A minibinder against a Paenibacillaceae pyridoxamine 5'-phosphate oxidase N-terminal domain-containing protein

The starting design is an 88-residue minibinder that meets this target mainly with its strands, helped by its first helix and nearby loops.

Target sequence: MADHMTSLSQPIMDTLQQETFVVLNTIDSETGNITANAISWITAPSPEKLRIAIDRRSRLINNIQTNERVTVSLFAAGSFYSIQGRAKIIQEQMDEVAIKLACIEVEIDAVWDSMFYGSRITAPPEYERTYDQRAADKLDAQVFAALKKPSC

Starting binder sequence: GLSERNRRILREVRERFRREFRRGFMIVDVDGLSVYILKDDDGEVSVYLDDREFIVDEFDPSLAADLPEELRELIPAIVELLRELLNQ

Backbone model:
């Protein structure tokens, strides 16, 4: 049994199909520091790839353009996973989305079960929107539909 | 004058701003027009509608000159309202 996997397991795929957020870790383009940002517009088009929608003006775009190496962290299946990969901007502005979002594709290199020993997650974090829920559902539907298209 | 739809949009923004823009994003939908208001990483506020983006602090009416009259009237009014609300 390998210490890590090279693709997403089905439990992780199932988690990403539900309403959840992940932590996207990038290298800051100006300082070289590791940064962490919560991202909710994420899907896995295959076990080997992630797709993320990020505001076109986000500093994360610059970070990825400067250093493609990223880590995506999430709570899934009672554990904590670290997904290592290489990010590329595959669409600078996604079609059929009301706001200007870039589509980022991550080619997965390794998936680590990074939970500290002797423990499991019993209550993973949840979040809520602070603006109109019906409008949020509508926007989310646009974004996830766009992320699922072959070219974003 | 502002259309009835425009007046409703402005009223919705004014009434909902404090409650809904707390985390830098809100959406107002009135009669088929969706207005998105967001604050970016640098704290700059913009308005999205009709596939266009208008940055509040950089707005000049000439930026919307190519839009239909209703939108040309709406966007400056939203920008002025947001400038008021952001200064409170």
């Amino acid at each position: 049994m390998a210490d890590h996997m090279t693709s997403l397991s089905q439990p992780i795929m199932d988690t990403l199909q539900q309403e959840t957020f992940v932590v996207l870790n990038t290298i800051d383009s100006e300082t070289g520091n590791i940064t962490a940002n919560a991202i909710s517009w994420i899907t896995a088009p295959s076990p080997e790839k992630l797709r993320i929608a990020i505001d076109r003006r986000s500093r994360l775009i610059n970070n990825i353009q400067t250093n493609e190496r990223v880590t995506v962290s999430l709570f899934a299946a009672g554990s904590f996973y670290s997904i290592q990969g290489r990010a590329k901007i595959i669409q600078e502005q996604m079609d059929e989305v009301a706001i200007k979002l870039a589509c980022i594709e991550v080619e997965i290199d390794a998936v680590w079960d990074s939970m500290f020993y002797g423990s499991r997650i019993t209550a993973p974090p949840e979040y809520e929107r602070t603006y109109d829920q019906r409008a949020a559902d509508k926007l989310d539907a646009q974004v996830f539909a766009a992320l699922k298209k072959p070219s974003c | 004058g502002l259309s009835e739809r425009n007046r409703r949009i402005l009223r919705e923004v004014r009434e909902r701003f404090r409650r809904e823009f707390r985390r830098g994003f809100m959406i107002v939908d009135v009669d088929g027009l969706s207005v998105y208001i967001l604050k970016d990483d640098d704290g700059e506020v913009s308005v999205y509608l009709d596939d266009r983006e208008f940055i509040v602090d950089e707005f000049d009416p000439s930026l919307a000159a190519d839009l239909p009259e209703e939108l040309r009237e709406l966007i400056p009014a939203i920008v002025e309202l947001l400038r008021e609300l952001l200064n409170q």

All structures and outcomes here are computed, not measured, and designs are judged at their predicted interface.

Binder Glu20, Phe25 and Ile27 gather around target Tyr131, with the latter two also reaching Leu139. Binder Tyr36 and Tyr48 lie against the target loop spanning Ala98 to Lys100, while acidic binder residues face target Arg57 and Arg59. Each variant is made from the reference, the best design so far, and compared with it.

Variant 1. E20H replaces a glutamate in the binder's first helix that rests against target Tyr131. The variant is predicted to bind far worse. His20 shifts to target Thr130, touching it and hydrogen bonding to its backbone, which apparently does not make up for the glutamate.

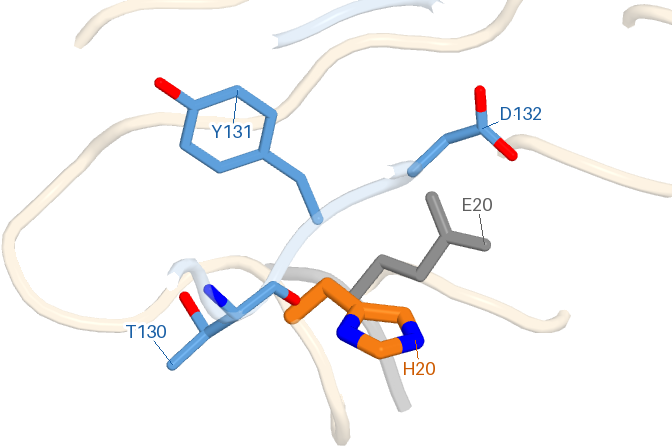
E20H near target Thr130, Tyr131 and Asp132, with the old side chain gray, the new one orange and target residues blue. In every panel, a dashed line is a polar contact in that particular model; the text counts only contacts that most of the models share.

Variant 2. E20D shortens the same Tyr131 contact residue while keeping its charge. It ranks far lower. Asp20 only grazes target Thr130 and Tyr131, and binder Arg23 and Phe25 lose contact with target Thr130 and Ile99, respectively. Reach probably matters here.

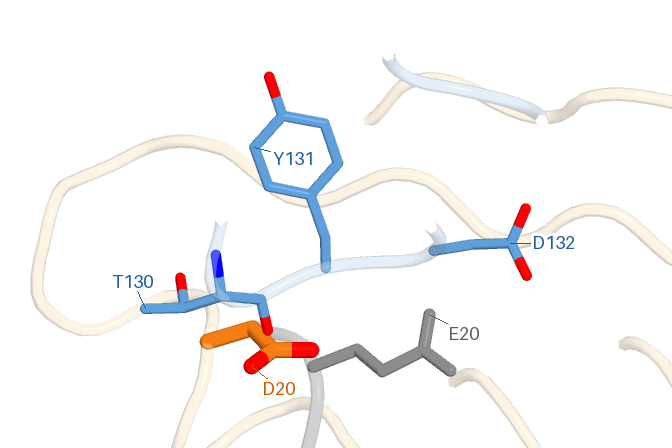
E20D beside target Thr130, Tyr131 and Asp132.

Variant 3. E20Q keeps the length of the side chain against target Tyr131 but removes its charge. This is a much poorer predicted binder. Gln20 still lies on Tyr131 and adds a hydrogen bond to the target Thr130 backbone, so contacts do not explain the drop. Charge may matter alongside length.

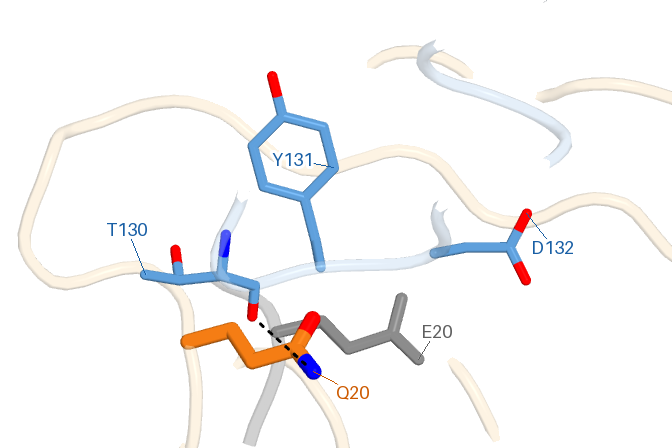
E20Q with target Thr130, Tyr131 and Asp132.

Variant 4. Y48W enlarges an aromatic residue on the binder's third strand that sits against target Ile99 and Lys100. It underperforms badly in silico. The complex cannot be placed with confidence, so any explanation is tentative, but the indole may be too bulky.

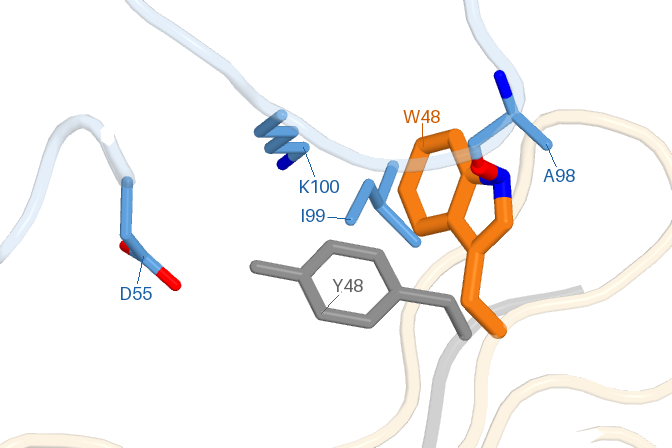
Y48W and target Asp55, Ala98, Ile99 and Lys100.

Variant 5. E44D shortens a third-strand glutamate that forms a salt bridge with target Arg57. The ranking is essentially unchanged, and the reference stays. Asp44 keeps no consistent target contact, suggesting that this bridge is dispensable, perhaps because other binder acids lie near Arg57.

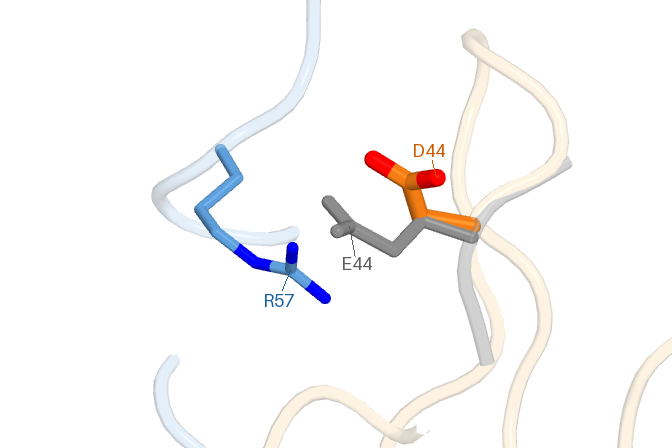
E44D next to target Arg57.

Variant 6. L71N puts a polar amide in place of a second-helix leucine with no lasting target contact. It scores about level and is not kept. Asn71 is also away from the interface, which likely explains the indifference.

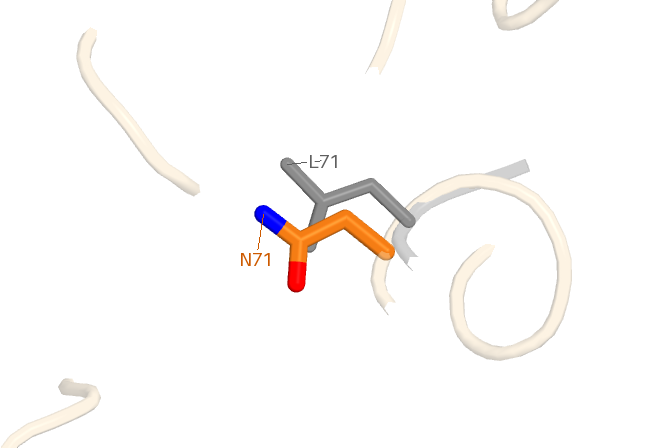
L71N, with no target residue close enough to draw.

Variant 7. F25M exchanges a first-strand ring touching target Ile99, Tyr131 and Leu139 for a flexible, unbranched side chain. The variant is predicted to bind better and becomes the reference. Met25 keeps only Tyr131, while binder Leu38 picks up target Ile99. Methionine may settle more easily here, though the contacts offer no clear explanation.

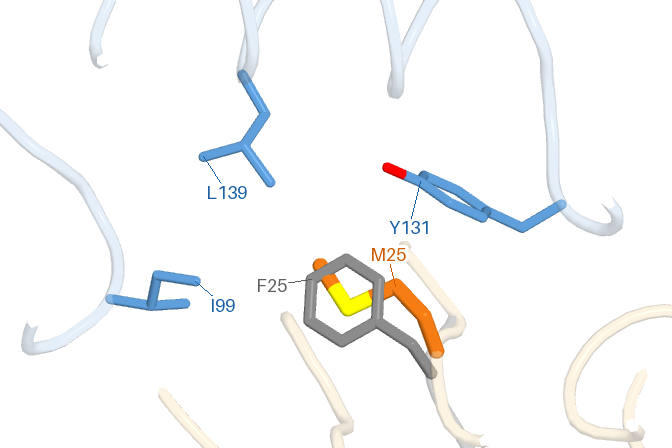
F25M among target Ile99, Tyr131 and Leu139.

Variant 8. R23H alters a binder loop arginine that leans on target Thr130. The result is inferior by the score. His23 still touches Thr130, so the cost may lie in losing arginine's length or positive charge.

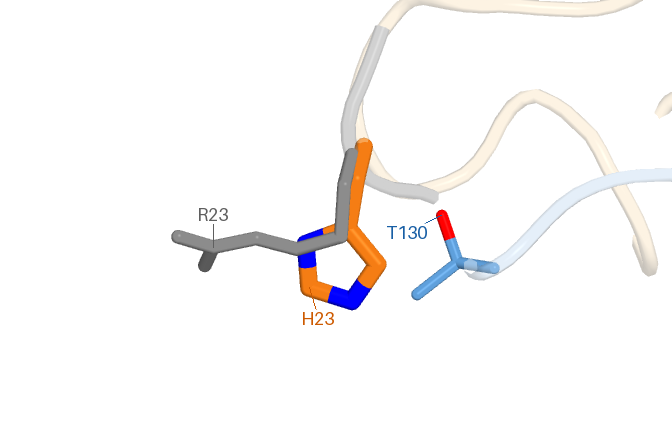
R23H beside target Thr130.

Variant 9. R16I replaces a first-helix arginine that just brushes target Asp132. It ranks much lower. Ile16 makes no consistent target contact. Arginine may offer a longer-range attraction to the aspartate, and a beta-branched residue also tends to suit a helix less well.

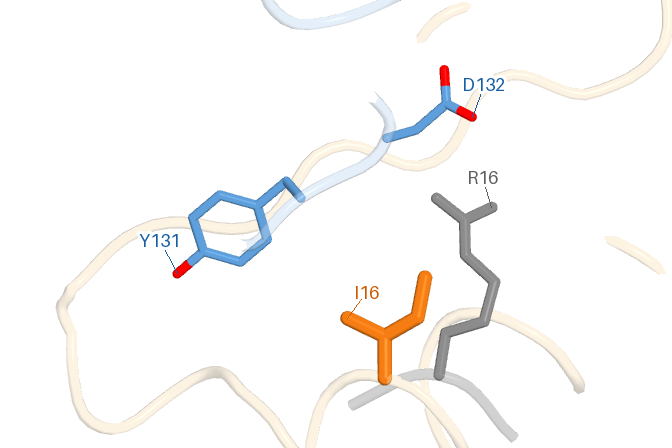
R16I near target Tyr131 and Asp132.

Variant 10. L38F enlarges the second-strand leucine now resting on target Ile99. The variant is predicted to bind substantially worse. Phe38 lies against target Asp55 instead, and binder Asp42 loses its salt bridge to target Arg59, although binder Glu44 gains one to Arg57. Trading a hydrophobic partner for a carboxylate is probably unfavorable.

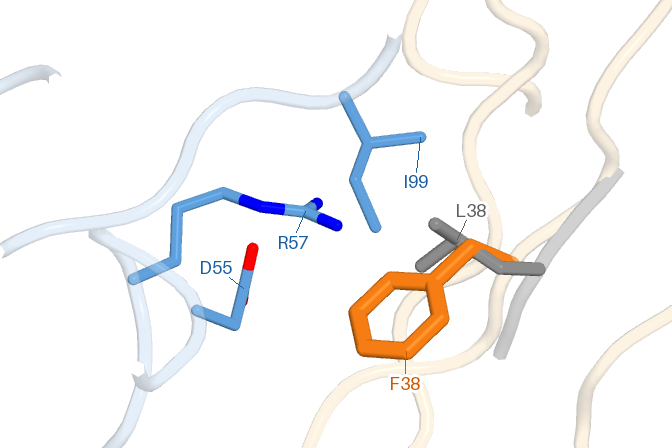
L38F with target Asp55, Arg57 and Ile99.

Variant 11. D40H changes a second-strand aspartate that, in the current reference, only skims target Asp55 and Arg57. It strongly outperforms in silico and is carried forward with Met25. His40 hydrogen bonds to Asp55 and lies against both residues. Binder Asp42 switches its salt bridge from target Arg59 to Arg57, and binder Leu38 leaves target Ile99. The likely gain comes from placing a hydrogen-bond donor where one acid faced another.

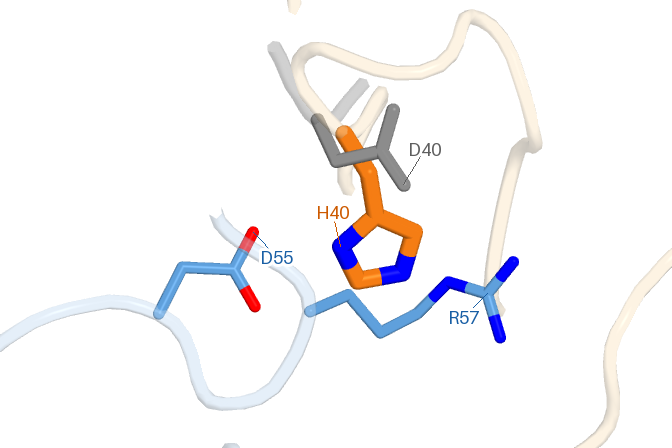
D40H beside target Asp55 and Arg57.

Variant 12. I55L rearranges the branching of a fourth-strand binder isoleucine in marginal contact with target Arg57. This is a poorer predicted binder. Leu55 is equally peripheral, but binder Ile27 loses target Leu139. The effect may be indirect, since isoleucine generally supports a strand better.

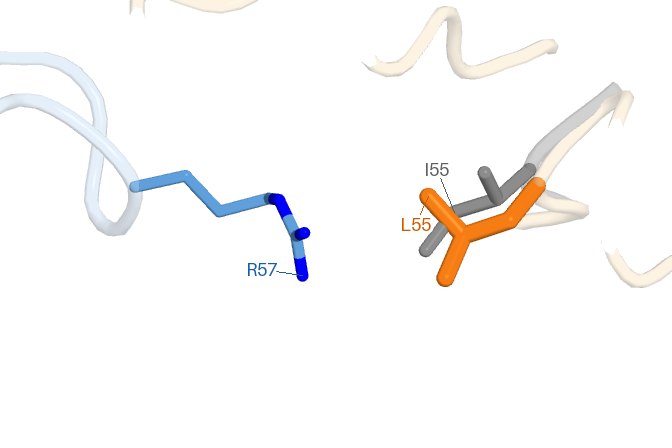
Binder substitution I55L near target Arg57.

Variant 13. E20D again shortens the glutamate against target Tyr131, now with Met25 and His40 present. It ranks lower than the reference. Asp20 does hold Tyr131 this time, suggesting that contact and charge are not enough without glutamate's length.

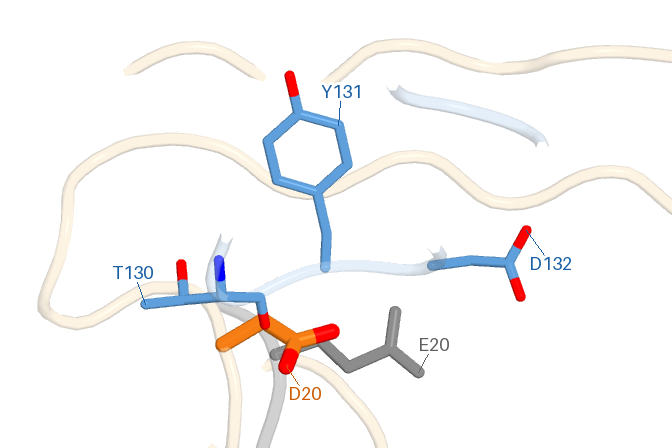
E20D alongside target Thr130, Tyr131 and Asp132.

Variant 14. H40L puts a nonpolar side chain in place of the histidine that bonds to target Asp55 and touches Arg57. It is far inferior by the score. Leu40 contacts both but cannot make the hydrogen bond. The salt bridge from binder Asp42 to Arg57 also disappears, as does the hydrogen bond from binder Ser34 to target Lys138, while binder Ser46 and Glu53 engage Arg57. This suggests that histidine contributes through its polar ring, beyond filling space or removing an acid.

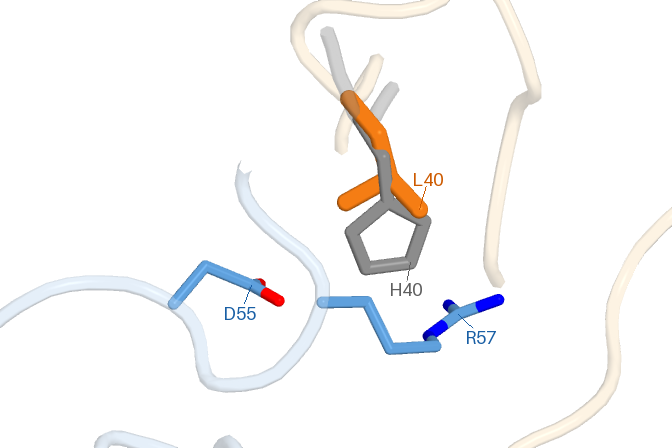
H40L against target Asp55 and Arg57.

Variant 15. D42E lengthens the binder loop aspartate paired with target Arg57. Predicted binding is about the same, so Asp42 stays. Glu42 forms a salt bridge with target Arg59 instead, and binder Glu53 pairs with Arg57. The acids seem able to trade arginine partners at little cost.

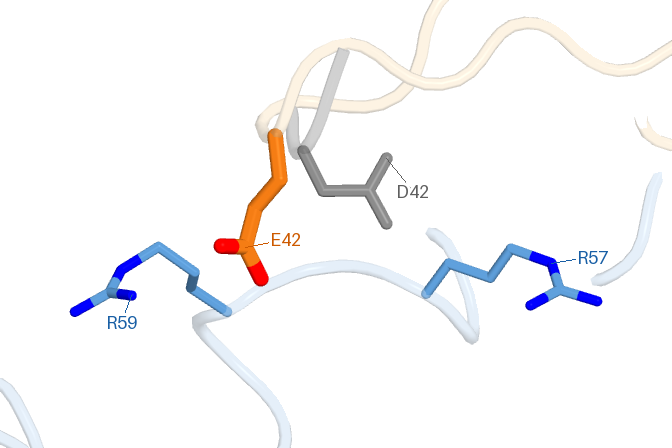
D42E with target Arg57 and Arg59.

Variant 16. M25F restores the original ring in place of the methionine on target Tyr131. The two designs rank about equally, and Met25 is retained. Phe25 regains target Ile99 and Leu139 without evident benefit. Methionine's earlier advantage therefore seems to depend on its surroundings and is not apparent once His40 is present.

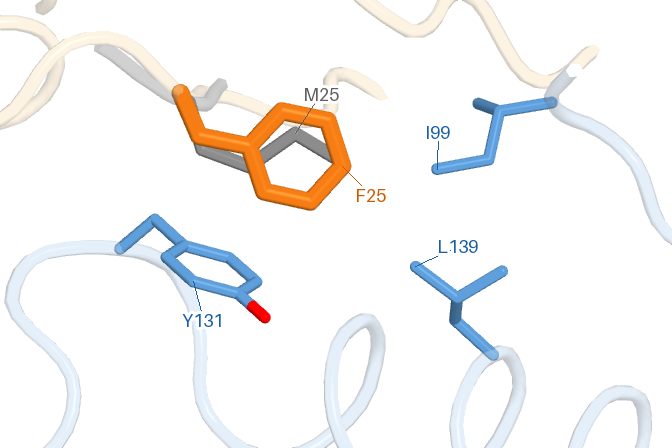
M25F among target Ile99, Tyr131 and Leu139.

Variant 17. R16V places a small branched residue where the binder's arginine lightly touches target Asp132. The variant is predicted to bind worse. Val16 has no lasting target contact. As with isoleucine, lost charge and weaker helix preference are both plausible causes.

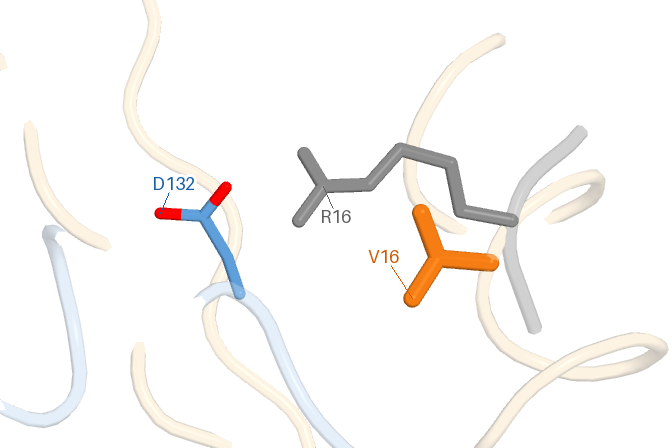
R16V near target Asp132.

The best design overall is variant 11, carrying F25M+D40H. It ranks far above the starting design, and its interface is predicted with confidence.

Final binder sequence: GLSERNRRILREVRERFRREFRRGMMIVDVDGLSVYILKHDDGEVSVYLDDREFIVDEFDPSLAADLPEELRELIPAIVELLRELLNQ

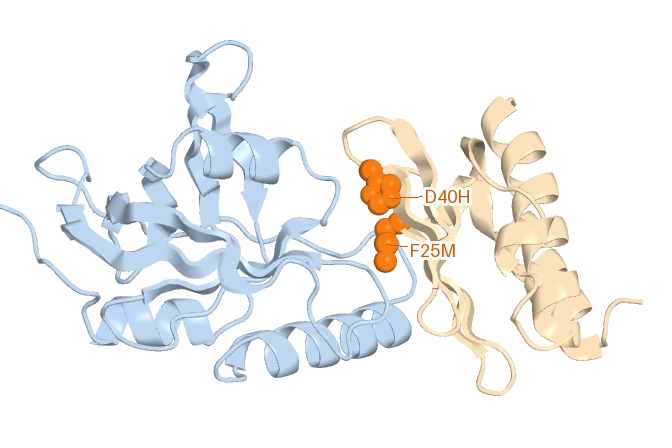
The final complex, with the target pale blue, the binder pale orange and the side chains that differ from the start as orange spheres.

The predictions favor histidine at binder position 40, where it can hydrogen bond to target Asp55 and lie against Arg57. Aspartate and leucine both fare much worse there. The neighboring acids are more adaptable, with either aspartate or glutamate tolerated at binder position 42 and, in the starting design, at 44.

Around target Tyr131, the predictions favor glutamate at binder position 20 over histidine, aspartate or glutamine, and accept methionine or phenylalanine at 25 alongside His40. Binder Arg16, Arg23 and Ile55 are worth keeping despite their modest contacts. Against the target's Ile99 loop, binder Tyr48 and Leu38 are preferred to the larger residues tried. Binder Ile27 and Tyr36 supply further hydrophobic contact in the model, and Ser34 and Asp41 add hydrogen bonds, but none of these is tested by substitution.

The predictions argue against extra bulk at binder positions 38 and 48, beta-branched hydrophobic residues at 16, and choosing a substitution merely because it adds contacts.